The target is a phage portal protein: MSDLSVFFAQNASIEVTEEVVVSERFKAKDSTQPVPWKLRSMTEEEDEYIRKAVTKRVKGKNGVYTTETDHNEYLAKLAVTSVVFPNLKDVDLQKSYGVLGAESLLRKMLLPGEYTTLLQKVQEINGFDKDMNELVDEVKN

The starting nanobody, numbered sequentially along its chain: QVQLQESGGGLVQAGGSLRLSCAASGSWSSQKRMGWYRQAPGKQREFVAISKGDKTKLAGSVKGRFTISRDNAKNTVYLQMNSLEPEDTAVYYCNVRLFRFDYWGQGTQVTVSA

Backbone model:
């Protein structure tokens, strides 16, 4: 048998982490450099849990049930799950923005373009749409 | 359930132009990838163009002739096809992808006669 030891949970680096600049607006005292955010990858089990949470059955016009997915909520939950730092679940941080909950916190903290940047990095660290990493240049359409 | 409404296909003479559109029903993030693939008889489905955010990519065989654009408010993607050639004849499929969610249209026939 080949050696399975590298695949055991205690021996594997299961989680990929990455520091990324999401926003230029958060800087340490006396620093001109933005504080990077720390992201982590998630397991298939975590992604499945989120997908189930945002997908519901709805009754269609002919009485046949179909599924509906709230794609915006999916992305919000995925982003909250991926952010290790800052701790979006910190109660004092949430209170400083006048909100409850990590998803609301993200919406208060980030400009729309910064939120888009975060979602792009979350997609990349989890290996979604690997062929999209080849979209490096805008080609005049 | 997501539905993709494709339109704009048809018969055109070589050198002509067509514009395809595809609207995705439902609620969507601006982070969705929208694009076009095509399948000629007897061939595998091939990439034509994709758009995600403010980025686009086109297949080399269509660069300079095709243009992809999108209207995020309408969740609609367009493929402007100019200088059409007989080898562009295929069924063109709309694709919308958001992370693990991957949706395909039924396809629209484009036929370019010599």
């Amino acid at each position: 048998m080949s050696d399975l030891s590298v695949f055991f949970a205690q021996n594997a680096s299961i989680e990929v982490t990455e520091e990324v600049v999401v926003s230029e607006r958060f800087k340490a005292k006396d620093s001109t450099q933005p504080v990077p955010w720390k992201l982590r990858s998630m397991t298939e089990e975590e992604d499945e849990y989120i997908r189930k949470a945002v997908t519901k059955r709805v009754k269609g016009k002919n009485g046949v049930y179909t599924t509906e997915t709230d794609h915006n909520e999916y992305l919000a939950k995925l982003a909250v799950t991926s952010v290790v730092f800052p701790n979006l679940k910190d109660v004092d941080l949430q209170k400083s923005y006048g909100v409850l909950g990590a998803e609301s916190l993200l919406r208060k903290m980030l400009l729309p373009g910064e939120y888009t940047t975060l979602l792009q990095k979350v997609q990349e660290i989890n290996g979604f749409d690997k062929d999209m990493n080849e979209l490096v240049d805008e080609v005049k359409n | 359930q997501v539905q993709l409404q494709e339109s704009g296909g048809g018969l055109v003479q070589a050198g002509g132009s067509l514009r395809l559109s595809c609207a995705a029903s439902g609620s969507w993030s601006s982070q969705k990838r929208m694009g076009w693939y095509r399948q000629a008889p007897g061939k595998q489905r091939e990439f034509v163009a994709i758009s995600k955010g403010d980025k686009t990519k086109l297949a080399g065989s269509v660069k300079g002739r095709f243009t992809i654009s999108r209207d995020n408010a309408k969740n609609t993607v367009y493929l402007q096809m100019n200088s059409l050639e007989p080898e562009d004849t295929a069924v063109y499929y709309c694709n919308v992808r958001l992370f693990r969610f991957d949706y395909w249209g039924q396809g629209t026939q484009v036929t370019v006669s010599a």

All structures and outcomes here are computer predictions, and none has been measured.

Trial 1 makes the swap Q31->N in the binder's CDR1, and predicted binding is about the same. Both side chains rest against the target's L119, so the shorter amide seems able to do the same job. The starting design is kept.

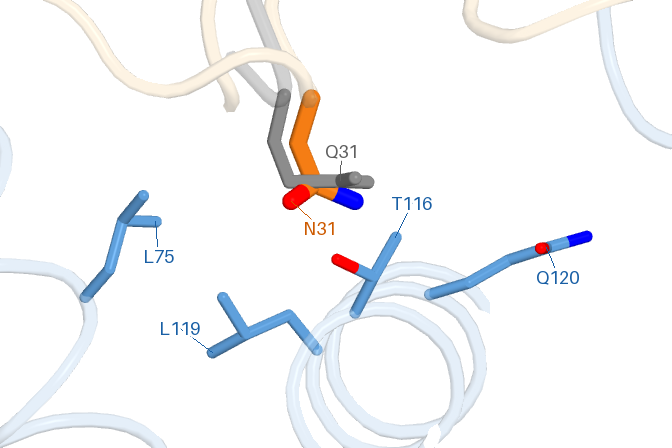
Q31->N near target L75, T116, L119 and Q120, with the old side chain gray, the new one orange and target residues blue. The close-ups each come from a single predicted structure, whose polar contacts are dashed; the text counts only contacts that most of the models share.

Trial 2 tries R100->H in CDR3. Computed binding goes down, and the swap is dropped. The arginine forms salt bridges with the target's E44 and D47 and lies against F128, though it also sits near the positive R51. Histidine is shorter and mostly neutral, so it may be unable to replace those bridges, but its position is too uncertain to tell.

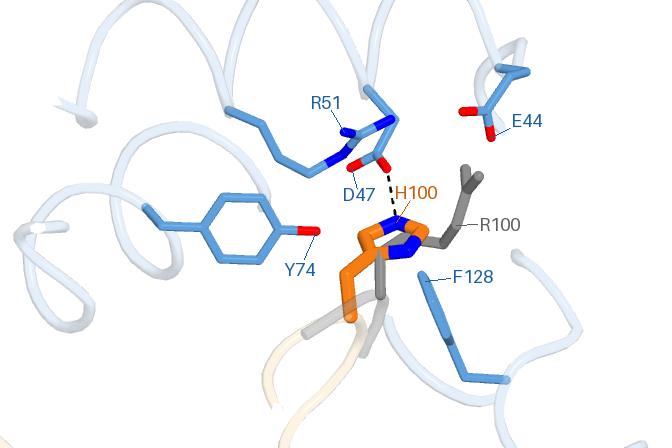
R100->H beside target E44, D47, R51, Y74 and F128.

Trial 3 combines W28->F + F99->L and comes out far behind in the prediction. In the starting design, W28 of CDR1 leans on the target's H71, while F99 of CDR3 lies among its Y74, L75, L78, Q123 and F128. Both swaps shrink a hydrophobic side chain, but the variant has no reliable placement, and their effects cannot be separated.

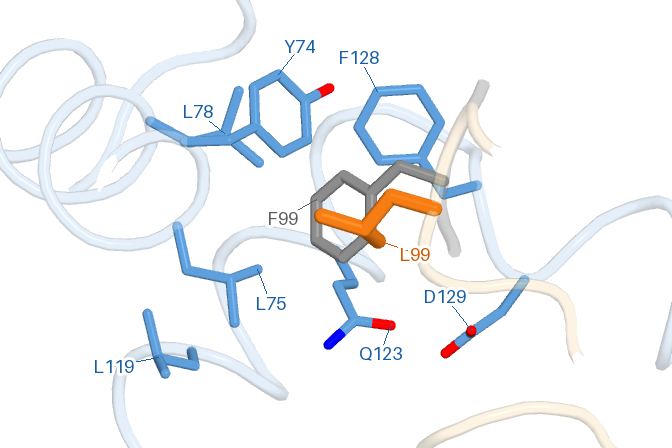
F99->L among target Y74, L75, L78, L119, Q123, F128 and D129.

With F99->G alone, in trial 4, predicted binding is stronger. Glycine gives up the ring's broad contact and only grazes the target's Y74 and F128. Elsewhere, however, the binder's Q31 gains contact with target L75 and a hydrogen bond to Q123, and its R33 gains a salt bridge with target D129. Removing the ring, or freeing the backbone, may let the loops settle more favorably. This becomes the best design so far.

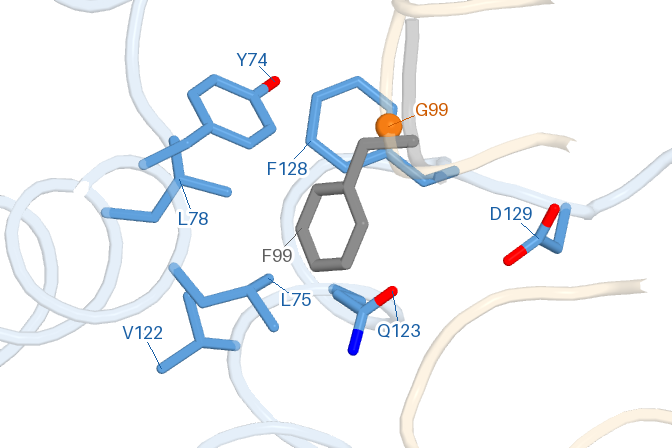
F99->G with target Y74, L75, L78, V122, Q123, F128 and D129.

Trial 5 introduces K52->F in CDR2, leaving computed binding essentially level. Lysine offers a hydrogen bond to the target's Q123 and a salt bridge with D129, whereas phenylalanine lies across Q120, Q123, D129 and M132. The binder's K55 gains a bridge to target E124 as its R33 loses the one to D129. Gains and losses appear to cancel, and lysine stays.

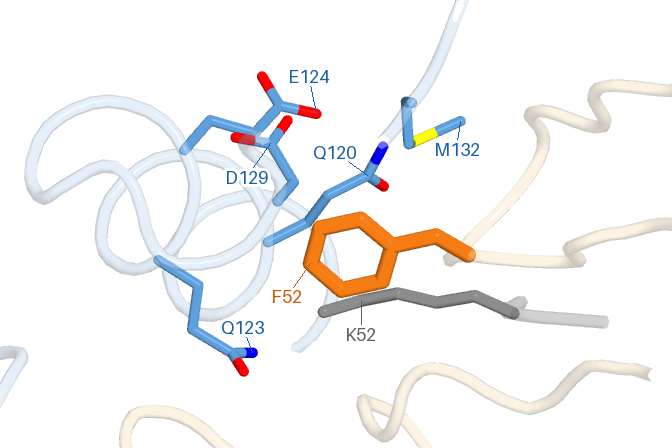
K52->F near target Q120, Q123, E124, D129 and M132.

In trial 6, W28->F + Q31->Y makes predicted binding weaker. The smaller ring at 28 leaves the target's H71 and only brushes N72. Tyrosine at 31 keeps contact with target L75 and L119, but hydrogen-bonds to T116 instead of Q123. The binder also loses the links from its R33 to D129 and its K52 to Q123. Either swap could be responsible, and neither is kept.

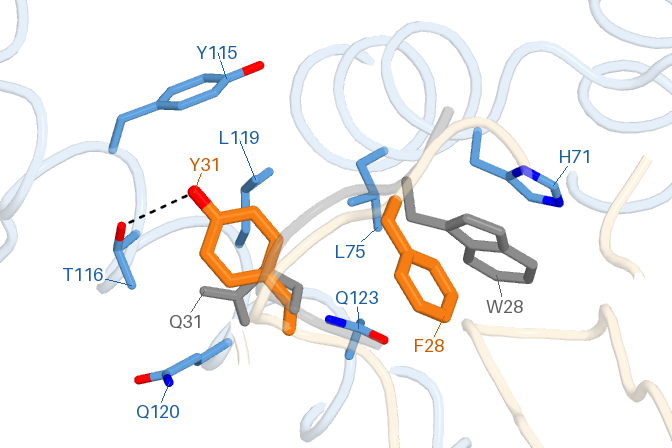
Q31->Y and W28->F with target H71, L75, Y115, T116, L119, Q120 and Q123.

Trial 7 pairs Q31->I + F101->M, and computed binding drops sharply. Isoleucine cannot make glutamine's hydrogen bond to the target's Q123. In CDR3, flexible methionine replaces a flat ring that fits against target R51, T69, H71 and Y74. Either loss could matter, but the pair yields no dependable structure to inspect and is discarded.

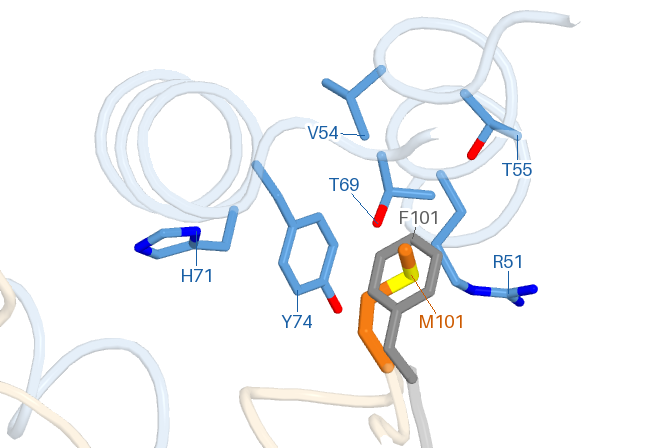
F101->M beside target R51, V54, T55, T69, H71 and Y74.

Trial 8, K57->N in CDR2, makes little difference to the prediction. Lysine only skims the target's M132 and L135, and asparagine finds no lasting partner. This position seems to contribute little, even though the binder's R33 loses its bridge to target D129. The best design so far is unchanged.

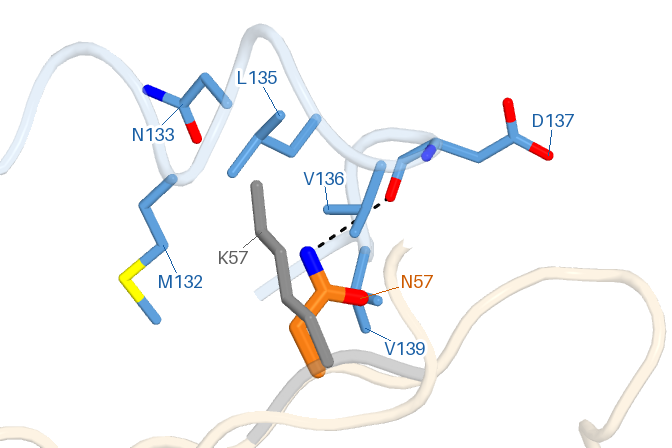
K57->N near target M132, N133, L135, V136, D137 and V139.

Trial 9 tests L98->W in CDR3. Predicted binding is much weaker, so leucine remains. It sits against H71, Y74 and L75 on a target helix, where the much larger indole may not fit. That is an inference, since the variant cannot be positioned with confidence.

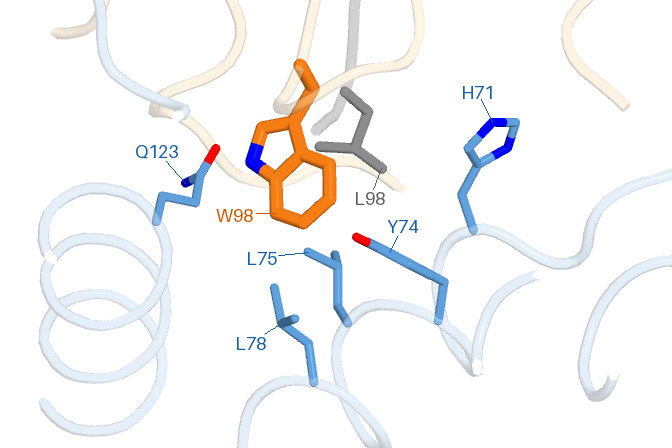
L98->W against target H71, Y74, L75, L78 and Q123.

After R33->H in CDR1, in trial 10, computed binding goes down. Arginine forms salt bridges with D129 and D131 of the target, while histidine merely touches D129. The binder's K52 also loses its hydrogen bond to target Q123. This acidic patch appears to favor a long, positive side chain, and arginine is retained.

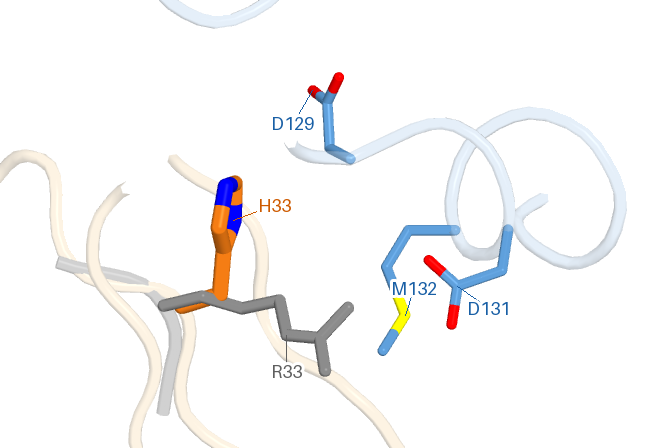
R33->H facing target D129, D131 and M132.

Trial 11 joins R100->M + Y103->G in CDR3 and falls well behind in the prediction. Methionine cannot keep the salt bridge to the target's E44, and glycine removes a tyrosine that both touches and hydrogen-bonds to target H71. With no trustworthy model of this complex, the cost cannot be assigned to either swap. Both are dropped.

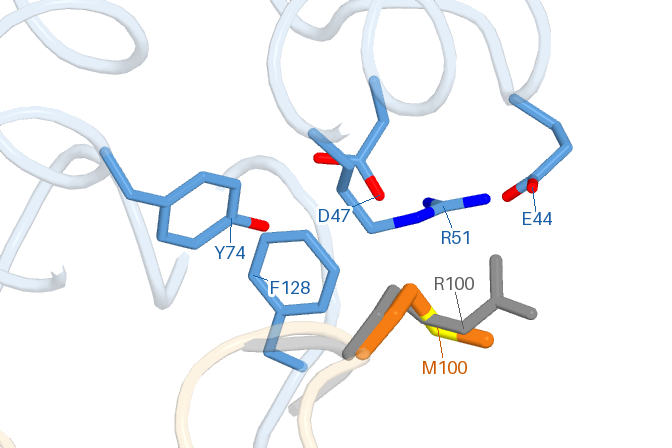
R100->M near target E44, D47, R51, Y74 and F128.

Trial 12 makes K55->R + L98->T, and computed binding goes up. In CDR2, lysine has no persistent partner, whereas arginine hydrogen-bonds to the target's N133. Threonine at 98 keeps contact with target Y74 and L75 but lets go of H71, and the binder's Q31 shifts from target L75 and Q123 toward T116. The new bond or the smaller side chain might help, but neither is tested alone. Both pass into the best design so far.

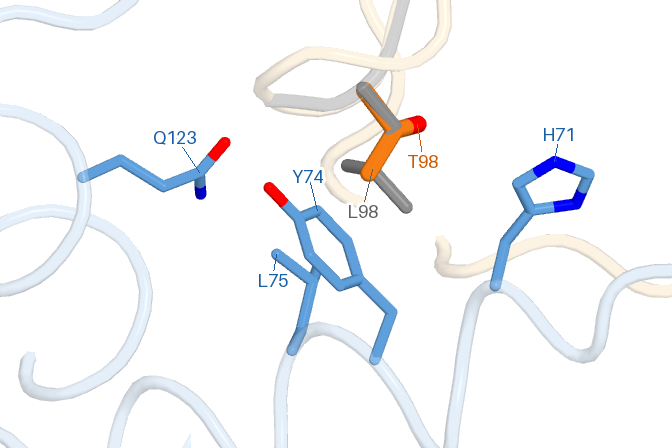
L98->T beside target H71, Y74, L75 and Q123.

Trial 13 tries S27->A in CDR1 and comes out behind in the prediction. The backbone hydrogen bond to the target's H71 survives, but alanine lacks the hydroxyl that bonds to N72. That small polar contact probably matters, and serine stays.

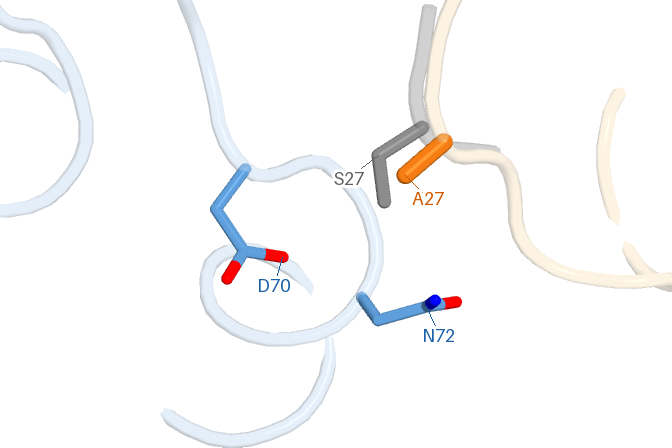
S27->A near target D70 and N72.

For K52->L + G99->V, in trial 14, predicted binding is far weaker. Leucine cannot reproduce lysine's bonds to the target's Q123 and D129, although phenylalanine is tolerated here without them. Valine adds a branched side chain close to target Y74, Q123 and F128, and may crowd or stiffen the loop. The variant's placement is unresolved, so the cause remains open, and the pair is set aside.

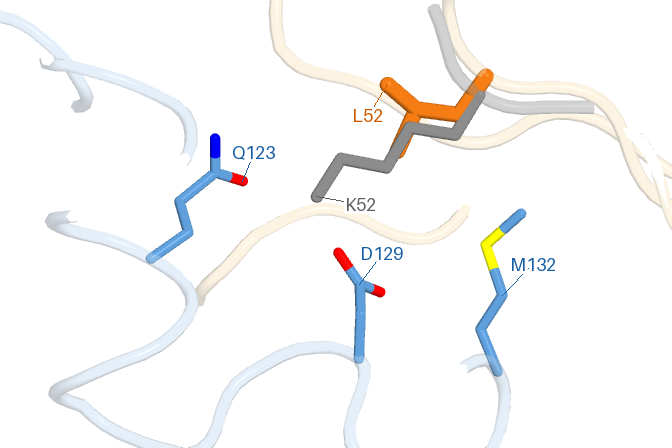
K52->L with target Q123, D129 and M132, the variant overlaid on the earlier design's pose.

Trial 15 makes the swap R33->Y, which lowers computed binding. Tyrosine hydrogen-bonds to the target's D129 and rests on M132, but the salt bridges to D129 and D131 are gone, as are the contacts from the binder's K52 to target Q123 and M132. As with histidine, a ring seems a poor substitute for the charge, so arginine is kept.

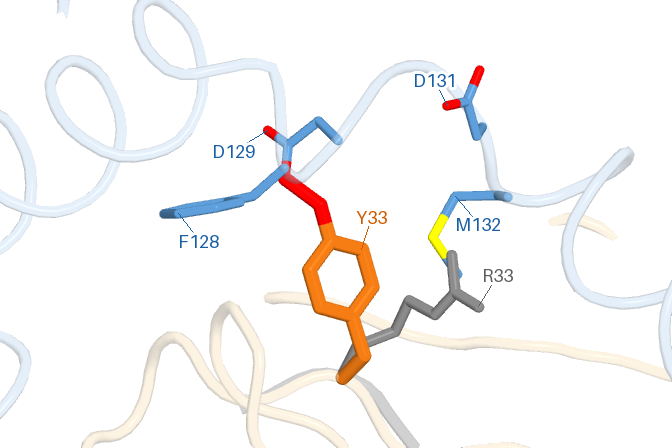
R33->Y beside target F128, D129, D131 and M132.

With F101->W in trial 16, computed binding falls steeply. Tryptophan still meets the target's R51, T69, H71 and Y74, but loses V54. In CDR1, the binder's S27 and S29 give up their hydrogen bonds to target N72, and S27 picks up D70. The larger ring may displace the neighboring loop, though these contacts hardly explain so large a fall. Phenylalanine stays.

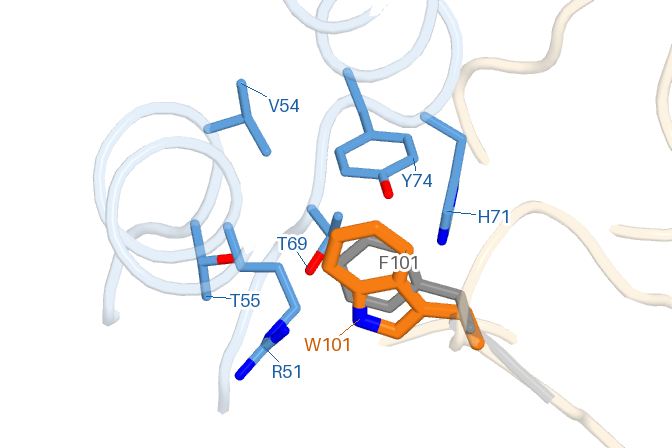
F101->W among target R51, V54, T55, T69, H71 and Y74.

Trial 17 combines R55->H + G99->V. Predicted binding is much weaker, and neither swap is kept. Histidine may be too short to reach the target's N133, but no reliable arrangement emerges to show this. Valine at 99 is shared with trial 14, which casts suspicion on it without isolating its effect.

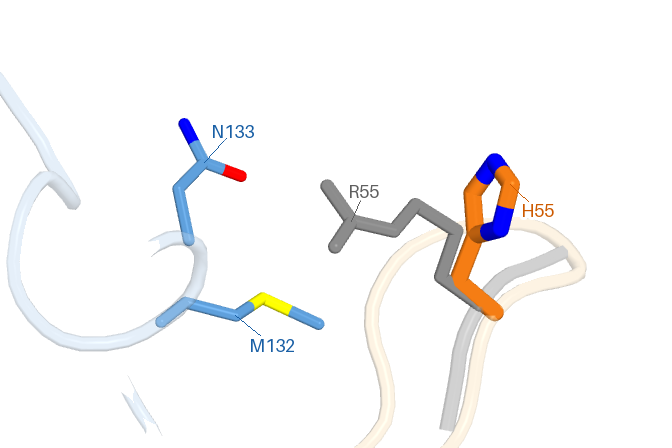
R55->H near target M132 and N133, the variant overlaid on the earlier design's pose.

Trial 18 tests R100->S, which comes out ahead in the prediction and is kept. Serine gives up the salt bridges to the target's E44 and D47, but hydrogen-bonds to D47, R51 and Y74 while keeping the backbone bond to Y74 and the contact with F128. It also removes a positive charge beside target R51. Since histidine did not help in the starting design, losing the charge is probably not enough, and a small hydroxyl group may simply fit this site better.

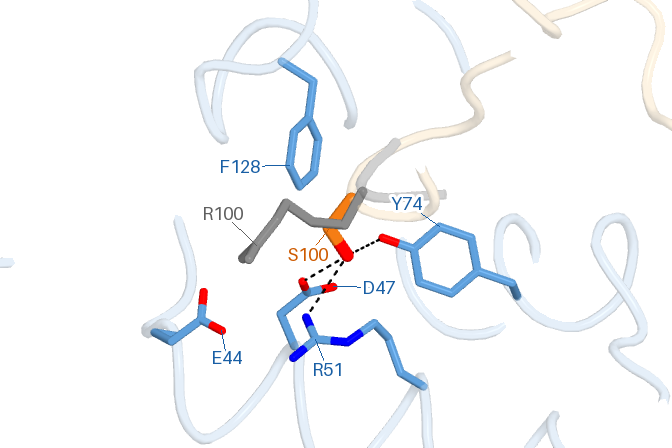
R100->S with target E44, D47, R51, Y74 and F128.

The best design overall carries K55->R + L98->T + F99->G + R100->S. Its predicted binding is far stronger than that of the starting design, and its modelled interface is moderately confident.

Its sequence is: QVQLQESGGGLVQAGGSLRLSCAASGSWSSQKRMGWYRQAPGKQREFVAISKGDRTKLAGSVKGRFTISRDNAKNTVYLQMNSLEPEDTAVYYCNVRTGSFDYWGQGTQVTVSA

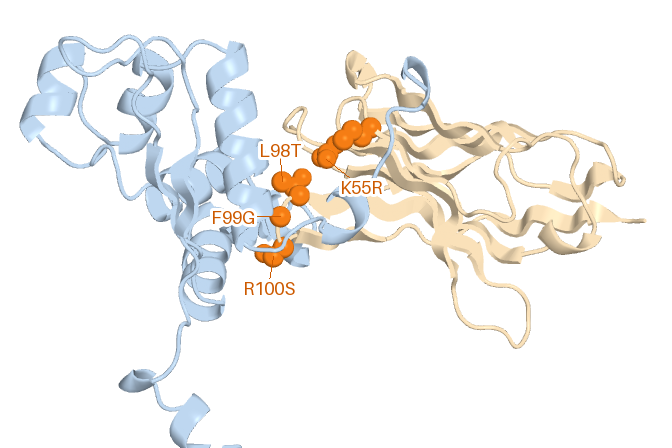
The whole final complex, with the target pale blue, the binder pale orange and the side chains that differ from the start as orange spheres.

Against this target, the predictions favor a compact CDR3: glycine at binder position 99, a small hydrogen-bonding serine at 100 facing target D47, R51 and Y74, and phenylalanine at 101 against R51, V54, T69, H71 and Y74. Threonine at 98 and arginine at 55 are favored as a pair. The binder's R33 supplies positive charge to target D129 and D131, and its S27 hydroxyl is worth keeping near N72. Its W28 and Y103 contact target H71 and are sensible to retain, although they were changed only alongside other swaps.

There is some freedom at binder positions 31, 52 and 57, which accept asparagine, phenylalanine and asparagine respectively. The predictions argue against tryptophan at 98 or 101, histidine at 100, histidine or tyrosine at 33, alanine at 27 and, less certainly, valine at 99.